# Designing a nanobody against a TonB domain protein

The target is a TonB C-terminal domain-containing protein from Gammaproteobacteria.

Target sequence: MRKLVSLSILSVFVMSCASLKPNETTQAFAEEPIRYIDLTADSKMDLIERYWVVIKSADPKYPVDAARRGLSGCVDFIVAIDSNGTLSGFKIKKSYPEGVFDKSAAAALNRWKWSASKDNIENTPVLTTTQLNFMVSNSKNKAETEKQCDFSHI

Starting nanobody, numbered sequentially along the chain: QVQLVESGGGLVQAGGSLRLSCAASGYTSSIKTMGWFRQAPGKEREGVAAMDTGDGTTLYADSVKGRFTISRDKGKNTVYLQMDSLKPEDTATYYCAASSFGGYLGPPEQWGQGTQVTVSS

The two are predicted to dock like this:
């Protein structure tokens, strides 16, 4: 009786070879031509300085209605920095009060510029986070603003 | 999942016009921006034009401003790139892209297959 052990070995390697389809991996969009490194996790926040440094920031326009109502607040963004050191995209993670400062914060953020850090030879695009703060001296929502907007960034 | 299909590329004389189309299908409610990138041989892929699918706000690369116009159909499933006053420098493969991010299509999350535009002098 021939042992089919050699056939078992052959079938195992055939199955392994069949699962290796380099043509499918070469056609997969996992190799996107513009790939962003995601630095948005809390454990990665300090890594942004190894990629990009802010060289121009713009102050947001304070919304007139918010100023009249004595409203302070913040907008937390996920920010996409492209290979030119400009804002290529954003998402609002959180805003307080909801919707009040969003447009003004986004307009200001769109005027920001970054320069590649010395270690960022390839001008690698990244996702990072930033918070834009809105403070009025006679705030009617000061206590809630302090709870909602983490000002521990001193 | 979202699929993007481009059409409308071709060969044109300098000063001529072309109109590119990009049809989106699948889970299109996730799309915040759609637009166009291009890539010439030996160069990096660059943004050309983008549109916010909600409010219709548009952004253009400086090199195409005033010559190219991005627009959309009534159903918002198709975006167009009208390319006027074409120059040899506009020769590239043009890619439709979509993103769930606002702004200028960064990061691009879905890509079309690309359509060739060739502008002869």
């Amino acid at each position: 009786m021939r042992k089919l052990v050699s056939l078992s070995i052959l079938s195992v390697f055939v199955m392994s070879c069949a699962s290796l389809k380099p043509n499918e991996t070469t056609q997969a969009f996992a190799e996107e031509p513009i790939r962003y490194i995601d630095l948005t996790a809390d454990s990665k926040m300090d890594l942004i300085e190894r990629y990009w440094v802010v060289i121009k920031s713009a102050d947001p326009k304070y919304p007139v209605d918010a100023a009249r109502r004595g409203l302070s607040g913040c907008v937390d963004f996920i920010v996409a920095i492209d290979s030119n050191g400009t804002l290529s995209g954003f998402k609002i993670k959180k805003s307080y009060p909801e919707g009040v400062f969003d447009k003004s914060a986004a307009a200001a953020l769109n005027r920001w510029k970054w320069s590649a850090s010395k270690d960022n030879i390839e001008n690698t695009p990244v996702l990072t986070t930033t918070q834009l703060n809105f403070m009025v001296s006679n705030s009617k929502n000061k206590a809630e603003t302090e709870k909602q907007c983490d000002f521990s960034h001193i | 999942q979202v699929q993007l299909v481009e059409s409308g590329g071709g060969l044109v004389q300098a000063g001529g016009s072309l109109r590119l189309s990009c049809a989106a299908s699948g889970y299109t409610s996730s799309i915040k921006t759609m637009g166009w990138f291009r890539q010439a041989p030996g160069k990096e892929r660059e943004g050309v034009a983008a549109m916010d699918t909600g409010d219709g706000t548009t952004l253009y690369a400086d090199s195409v401003k005033g010559r190219f116009t991005i627009s959309r159909d009534k159903g918002k499933n198709t975006v167009y790139l009208q390319m006027d006053s074409l120059k040899p420098e506009d020769t590239a493969t043009y890619y439709c892209a979509a993103s769930s991010f606002g702004g200028y299509l960064g990061p691009p999350e879905q890509w079309g297959q690309g359509t060739q535009v060739t502008v002869s002098s």

Every structure and binding outcome here is a computed prediction, not a measurement.

## 1. Position 105

The first variant changes the binder's CDR3 leucine 105 to phenylalanine. Leu105 only grazes target Ser88. What does an aromatic ring do here?

Result: The variant ranks far worse. Phe105 still only grazes Ser88, while the pose shifts, costing binder Tyr104 its backbone hydrogen bond with Ser88 and binder Pro107 its contact with target Leu127. The ring may fit poorly among its present neighbours.

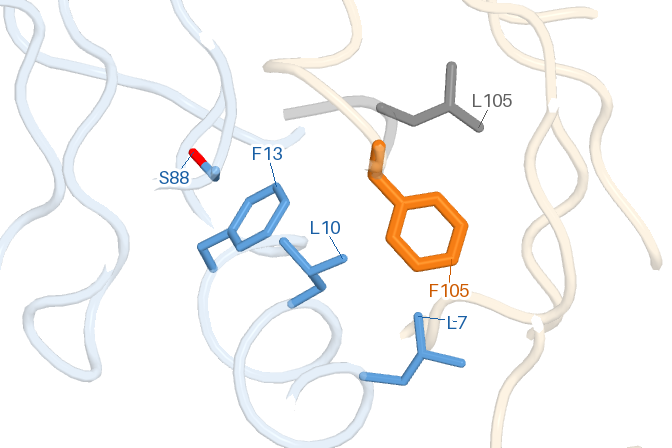
Leucine 105 to phenylalanine near target Ser88, with the old binder overlaid on the new pose (old side chain gray, new orange, target blue). Here and below, any dashes link polar atoms that lie close in one sampled model; some don't hold up in repeat predictions, and the text doesn't count them.

## 2. Positions 102, 104 and 105

This variant combines glycine 102 to lysine, tyrosine 104 to leucine and leucine 105 to phenylalanine. Gly102 and Tyr104 form backbone hydrogen bonds with target Phe90 and Ser88, respectively. How do these CDR3 substitutions fare together?

Result: They rank better and are carried forward. Lys102 keeps the backbone bond and adds packing against Phe90, while Leu104 and Phe105 merely brush Ser88. In the shifted pose, binder Pro107 reaches target Ala80 and binder Glu109 forms a salt bridge with target Lys91. No single substitution can take credit, but the effect of Phe105 appears to depend on context.

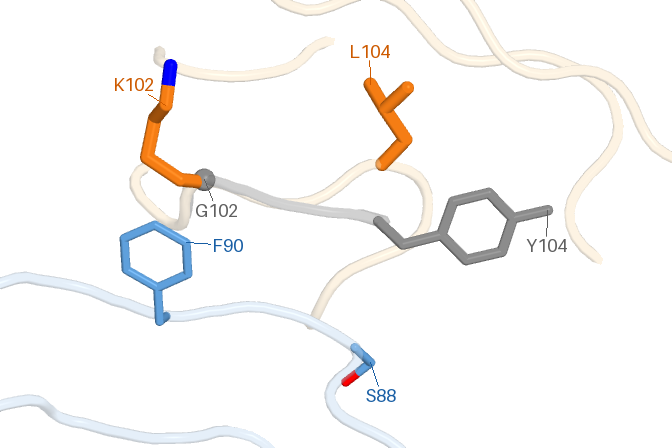
Glycine 102 to lysine and tyrosine 104 to leucine, with target Ser88 and Phe90.

## 3. Positions 101, 103 and 105

Next come phenylalanine 101 to alanine, glycine 103 to serine and phenylalanine 105 to threonine. Phe101 lies against target Ile78, Gly89, Phe90, Lys91 and Leu127, whereas the other two lightly touch Ser88, and Gly103 also Gly89. How does CDR3 respond?

Result: The variant ranks far worse, with no reliable pose. Losing the well-packed Phe101 ring is a plausible cause, though not isolated here.

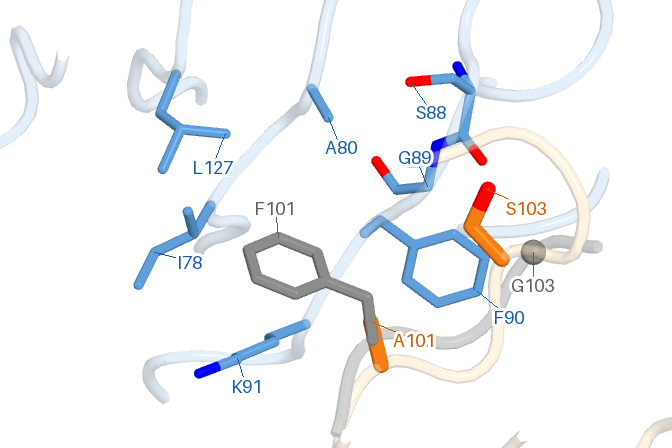
Phenylalanine 101 to alanine and glycine 103 to serine, overlaid on the earlier pose near target Ile78, Phe90 and Leu127.

## 4. Position 108

In the best design so far, CDR3 Pro108 has no stable target contact. What follows from changing proline 108 to leucine?

Result: The substitution is predicted to boost binding and is kept. Leu108 packs against target Pro33, probably because its longer hydrophobic side chain can reach that ring. The pose shifts, moving framework Phe37 from target Ile34 to Pro33 and binder Phe101 off target Gly89. The gain comes despite framework Glu44 approaching the similarly charged target Glu32.

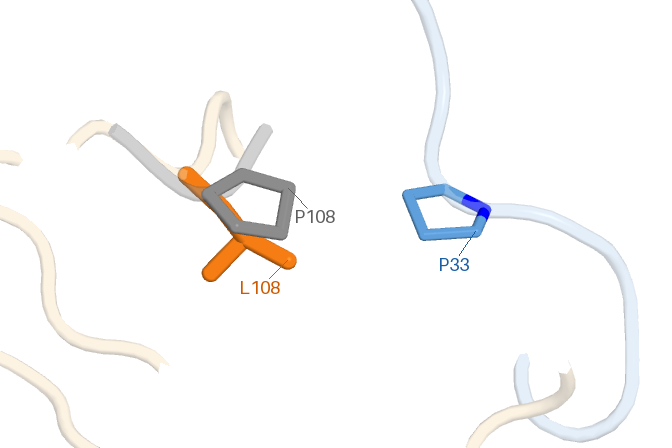
Proline 108 to leucine beside target Pro33, with the old binder overlaid on the new pose.

## 5. Positions 101, 105 and 108

Phe101 covers target Ile78, Phe90, Lys91 and Leu127, and Leu108 meets Pro33. Binder Phe105 now rests on target Thr25 and Phe29, with a backbone hydrogen bond to Tyr36. What happens with phenylalanine 101 to leucine, phenylalanine 105 to tyrosine and leucine 108 to threonine?

Result: This combination ranks far worse. The pose moves, Leu101 misses Ile78 and Leu127, Tyr105 makes only glancing contacts, and Thr108 leaves Pro33. The binder's Glu109 salt bridge also breaks. Lost hydrophobic packing probably contributes, but the blame cannot be apportioned.

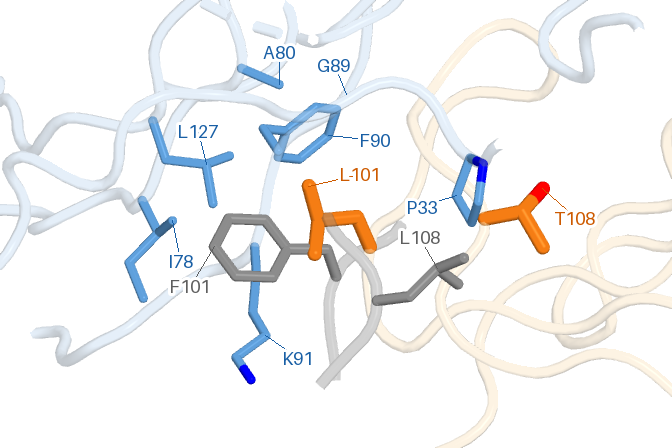
Phenylalanine 101 to leucine and leucine 108 to threonine, with target Pro33, Ile78, Phe90 and Leu127.

## 6. Position 58

Thr58, in CDR2, has no lasting contact with the target. Does threonine 58 to proline matter?

Result: The variant ranks about the same and is not kept. Pro58 also stays clear of the target, which likely explains the tolerance.

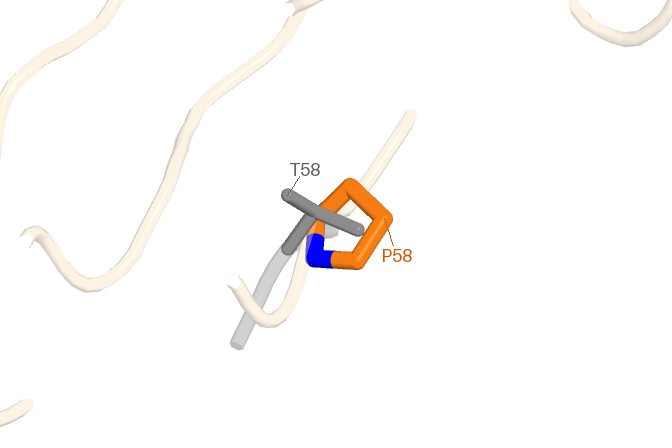
Threonine 58 to proline, with no target residue close enough to draw.

## 7. Positions 50, 55 and 100

In CDR2, Ala50 touches target Phe29 and Asp55 has no steady partner. In CDR3, Ser100 hydrogen-bonds to target Lys91. What is the effect of alanine 50 to valine, aspartate 55 to asparagine and serine 100 to glutamate?

Result: Together they are predicted to diminish binding. Val50 still meets Phe29, Asn55 remains unengaged, and Glu100 forms a salt bridge with Lys91. Binder Pro107, however, loses target Leu127, so the new charge pair may not offset disturbed packing.

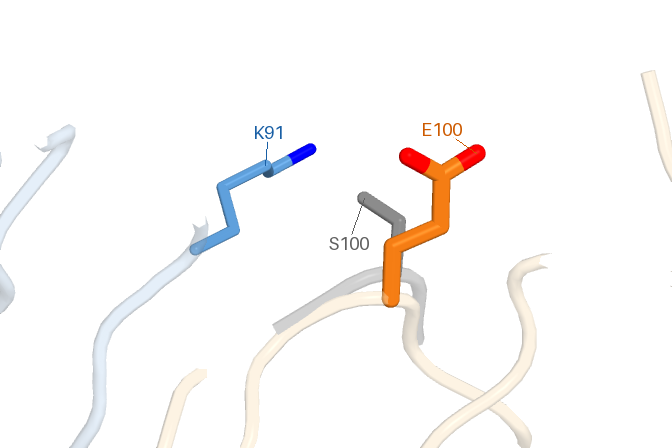
Serine 100 to glutamate beside target Lys91.

## 8. Position 105

Binder Phe105 contacts target Thr25, Phe29 and Tyr36. How does phenylalanine 105 to tryptophan compare?

Result: It ranks worse. Trp105 only skims target Tyr36 and Ser88, giving up the packing and the backbone hydrogen bond. The larger ring probably cannot settle where phenylalanine sits.

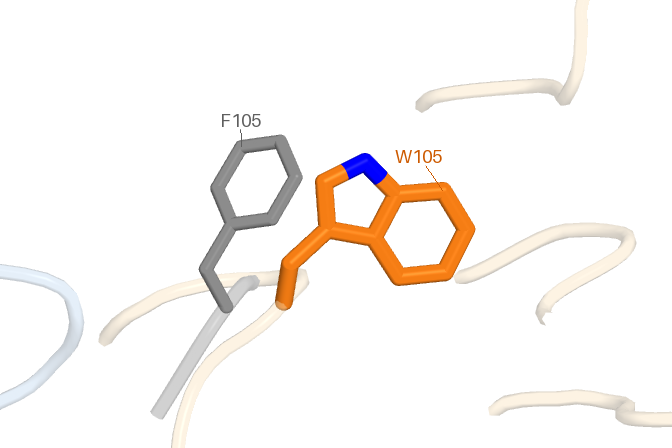
Phenylalanine 105 to tryptophan, with the old binder overlaid on the new pose and no target residue close enough to draw.

## 9. Positions 59, 101 and 102

CDR2 Leu59 leans on target Phe29, while Phe101 and Lys102 both contact target Phe90. What comes of leucine 59 to asparagine, phenylalanine 101 to arginine and lysine 102 to phenylalanine?

Result: The variant ranks far worse and cannot be placed confidently. Putting polar or charged groups into hydrophobic contacts is a likely cause, and Phe102 cannot be judged separately.

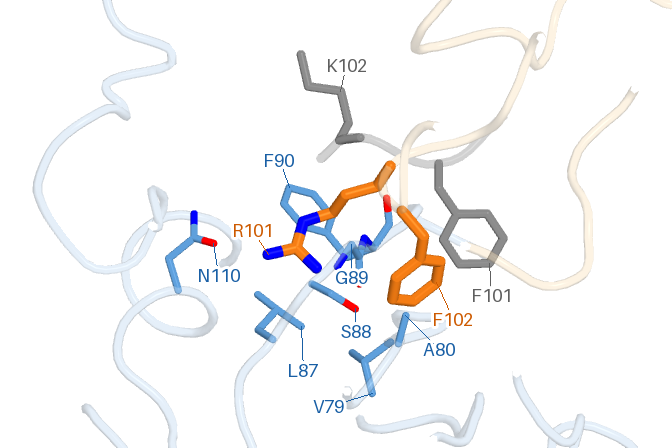
Phenylalanine 101 to arginine and lysine 102 to phenylalanine, overlaid on the earlier pose near target Ala80, Ser88 and Phe90.

## 10. Position 107

CDR3 Pro107 nestles against target Tyr36, Ala80 and Leu127. What does proline 107 to alanine do?

Result: Predicted binding diminishes sharply, and no dependable pose emerges. Proline probably both fills this hydrophobic site and restrains the loop's backbone, which alanine does less well.

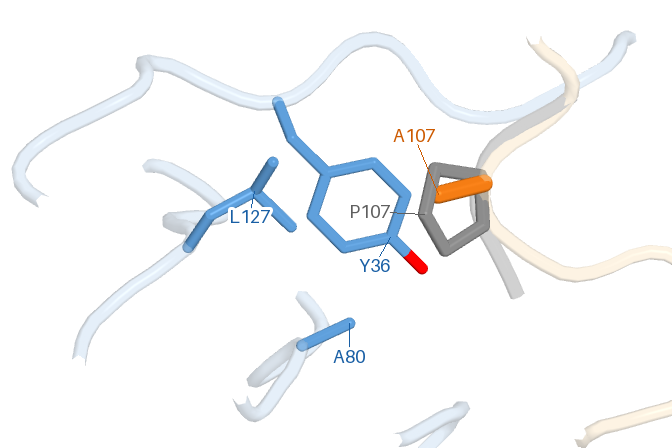
Proline 107 to alanine, overlaid on the earlier pose with target Tyr36, Ala80 and Leu127.

## 11. Position 102

Binder Lys102 packs on target Phe90 and shares a backbone hydrogen bond with it. How does lysine 102 to glutamine rank?

Result: The ranking is essentially unchanged, and lysine stays. Gln102 preserves both interactions, suggesting that the positive charge contributes little.

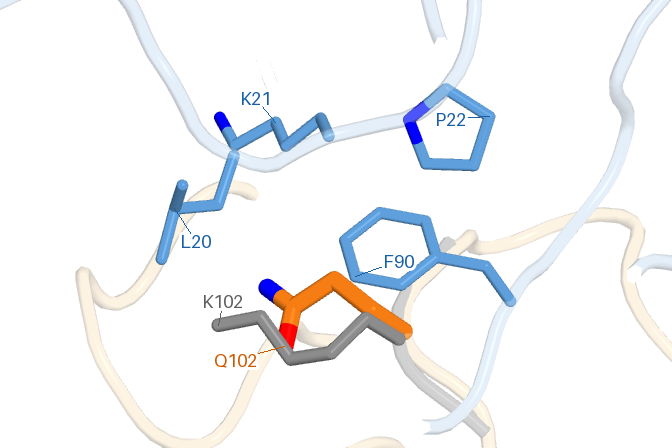
Lysine 102 to glutamine, with target Leu20, Lys21, Pro22 and Phe90.

## 12. Position 101

Binder Phe101 spans Ile78, Phe90, Lys91 and Leu127 on the target's strands. What happens with phenylalanine 101 to leucine alone?

Result: It ranks far worse, leaving the pose uncertain. Hydrophobicity alone seems insufficient, since leucine lacks the ring's reach and flat face. This substitution could also account for the decline in variant 5.

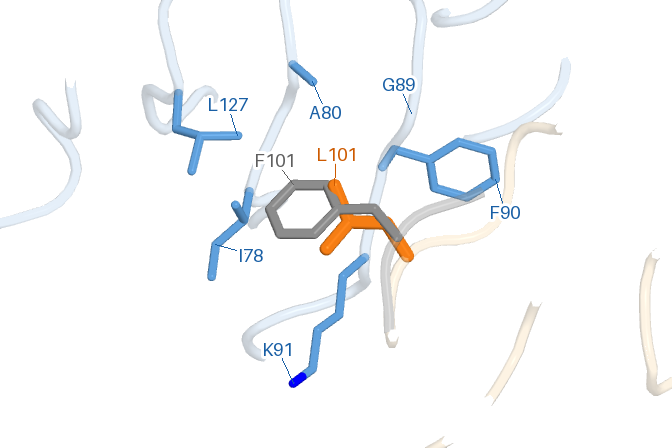
Phenylalanine 101 to leucine, with target Ile78, Phe90, Lys91 and Leu127.

## 13. Position 102

Lys102 engages target Phe90 through both backbone and side chain. What changes with lysine 102 to tyrosine?

Result: This variant ranks better and becomes the best design so far. Tyr102 retains both Phe90 interactions and also packs against target Leu20 and Lys21, while binder Phe105 gains target Ile34. The broad ring likely helps by touching strand and loop together, which neither lysine nor glutamine does.

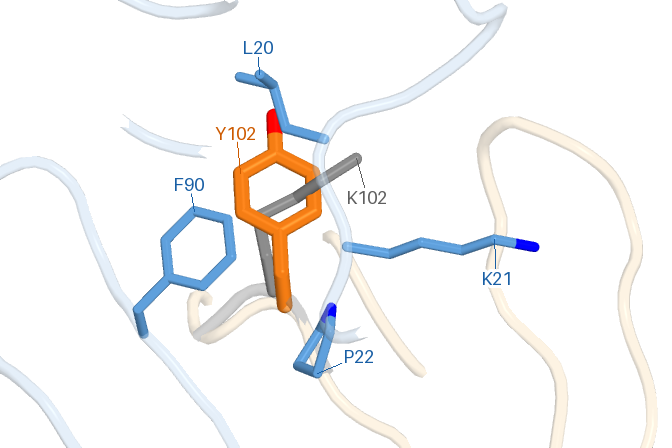
Lysine 102 to tyrosine, with target Leu20, Lys21, Pro22 and Phe90.

## 14. Positions 59, 101 and 107

Binder Leu59 touches target Phe29, Phe101 covers the patch around Ile78, and Pro107 meets Tyr36 and Leu127. How do leucine 59 to serine, phenylalanine 101 to aspartate and proline 107 to tryptophan fare?

Result: They rank far worse, without a credible pose. Positions 101 and 107 have each proved sensitive alone, so either substitution might suffice.

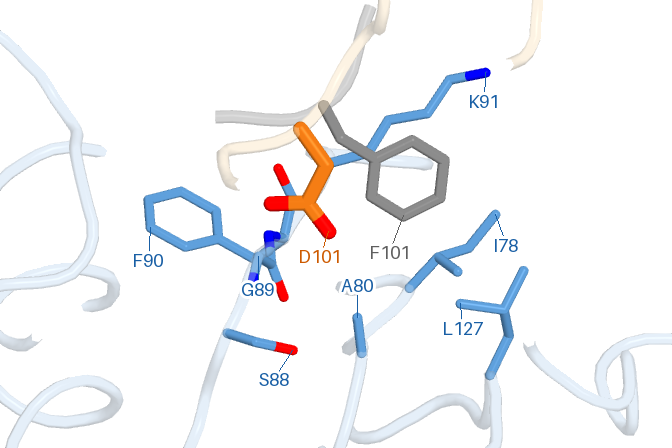
Phenylalanine 101 to aspartate, overlaid on the earlier pose near target Ile78, Phe90 and Leu127.

## 15. Position 101

Binder Phe101 still contacts target Ile78, Phe90, Lys91 and Leu127. What about phenylalanine 101 to valine?

Result: Valine is predicted to diminish binding greatly, and the pose is unresolved. Like leucine, it probably covers too little of this surface.

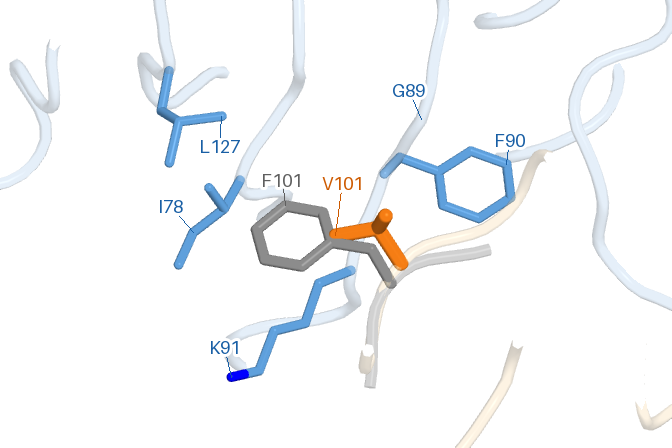
Phenylalanine 101 to valine, overlaid on the earlier pose with target Ile78, Phe90, Lys91 and Leu127.

## 16. Positions 55, 59 and 104

Binder Asp55 now forms a salt bridge with target Lys21, Leu59 packs on target Phe29, and Leu104 brushes Phe29. Where do aspartate 55 to glutamine, leucine 59 to methionine and leucine 104 to tyrosine lead?

Result: The variant ranks about level and is not adopted. Met59 and Tyr104 keep their predecessors' contacts, but the salt bridge disappears. Binder Gly47, Tyr102 and Phe105 also lose target Glu31, Lys21 and Ile34, respectively. The contacts do not explain why the ranking holds.

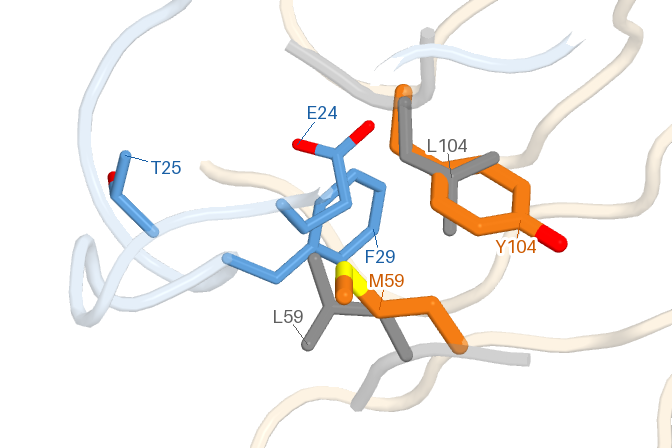
Leucine 59 to methionine and leucine 104 to tyrosine, with target Glu24, Thr25 and Phe29.

## What this target wants

Variant 13 is the best overall, carrying Tyr102, Leu104, Phe105 and Leu108. It ranks far better than the start and has a confidently predicted interface.

Final sequence: QVQLVESGGGLVQAGGSLRLSCAASGYTSSIKTMGWFRQAPGKEREGVAAMDTGDGTTLYADSVKGRFTISRDKGKNTVYLQMDSLKPEDTATYYCAASSFYGLFGPLEQWGQGTQVTVSS

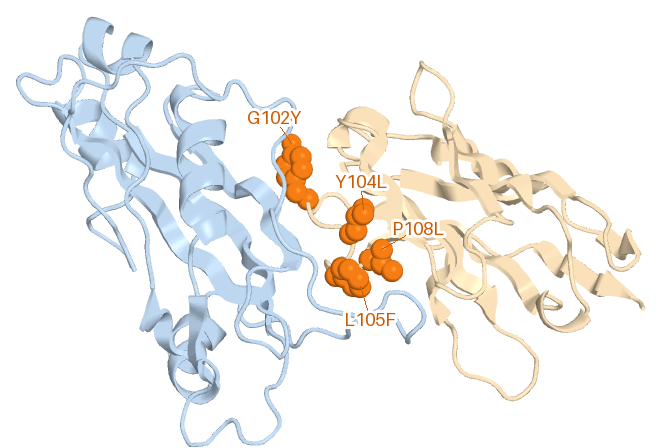
The final complex, with the target pale blue, the binder pale orange and side chains that differ from the start as orange spheres.

The predictions favor a CDR3 anchored on the target's strands. Binder Phe101 supplies a broad aromatic ring over Ile78, Phe90, Lys91 and Leu127, and Pro107 a compact, rigid one against Tyr36 and Leu127. Backbone hydrogen bonds join binder positions 102 and 106 to target Phe90 and Ser88, while binder Ser100 and Glu109 offer polar partners for target Lys91.

Against the target's loops, the predictions favor added packing: tyrosine at binder position 102 for Leu20 and Lys21, and leucine at 108 for Pro33. Phenylalanine at 105 suits the region around target Phe29, although it ranks far worse when introduced alone into the starting design. Binder position 58 appears tolerant, as do 55, 59 and 104 in the combination from variant 16.

The predictions argue against smaller aliphatic residues at 101, alanine at 107 and tryptophan at 105. Charged residues at 101 appear only in combinations, which rank far worse, and an added salt bridge does not guarantee a better design.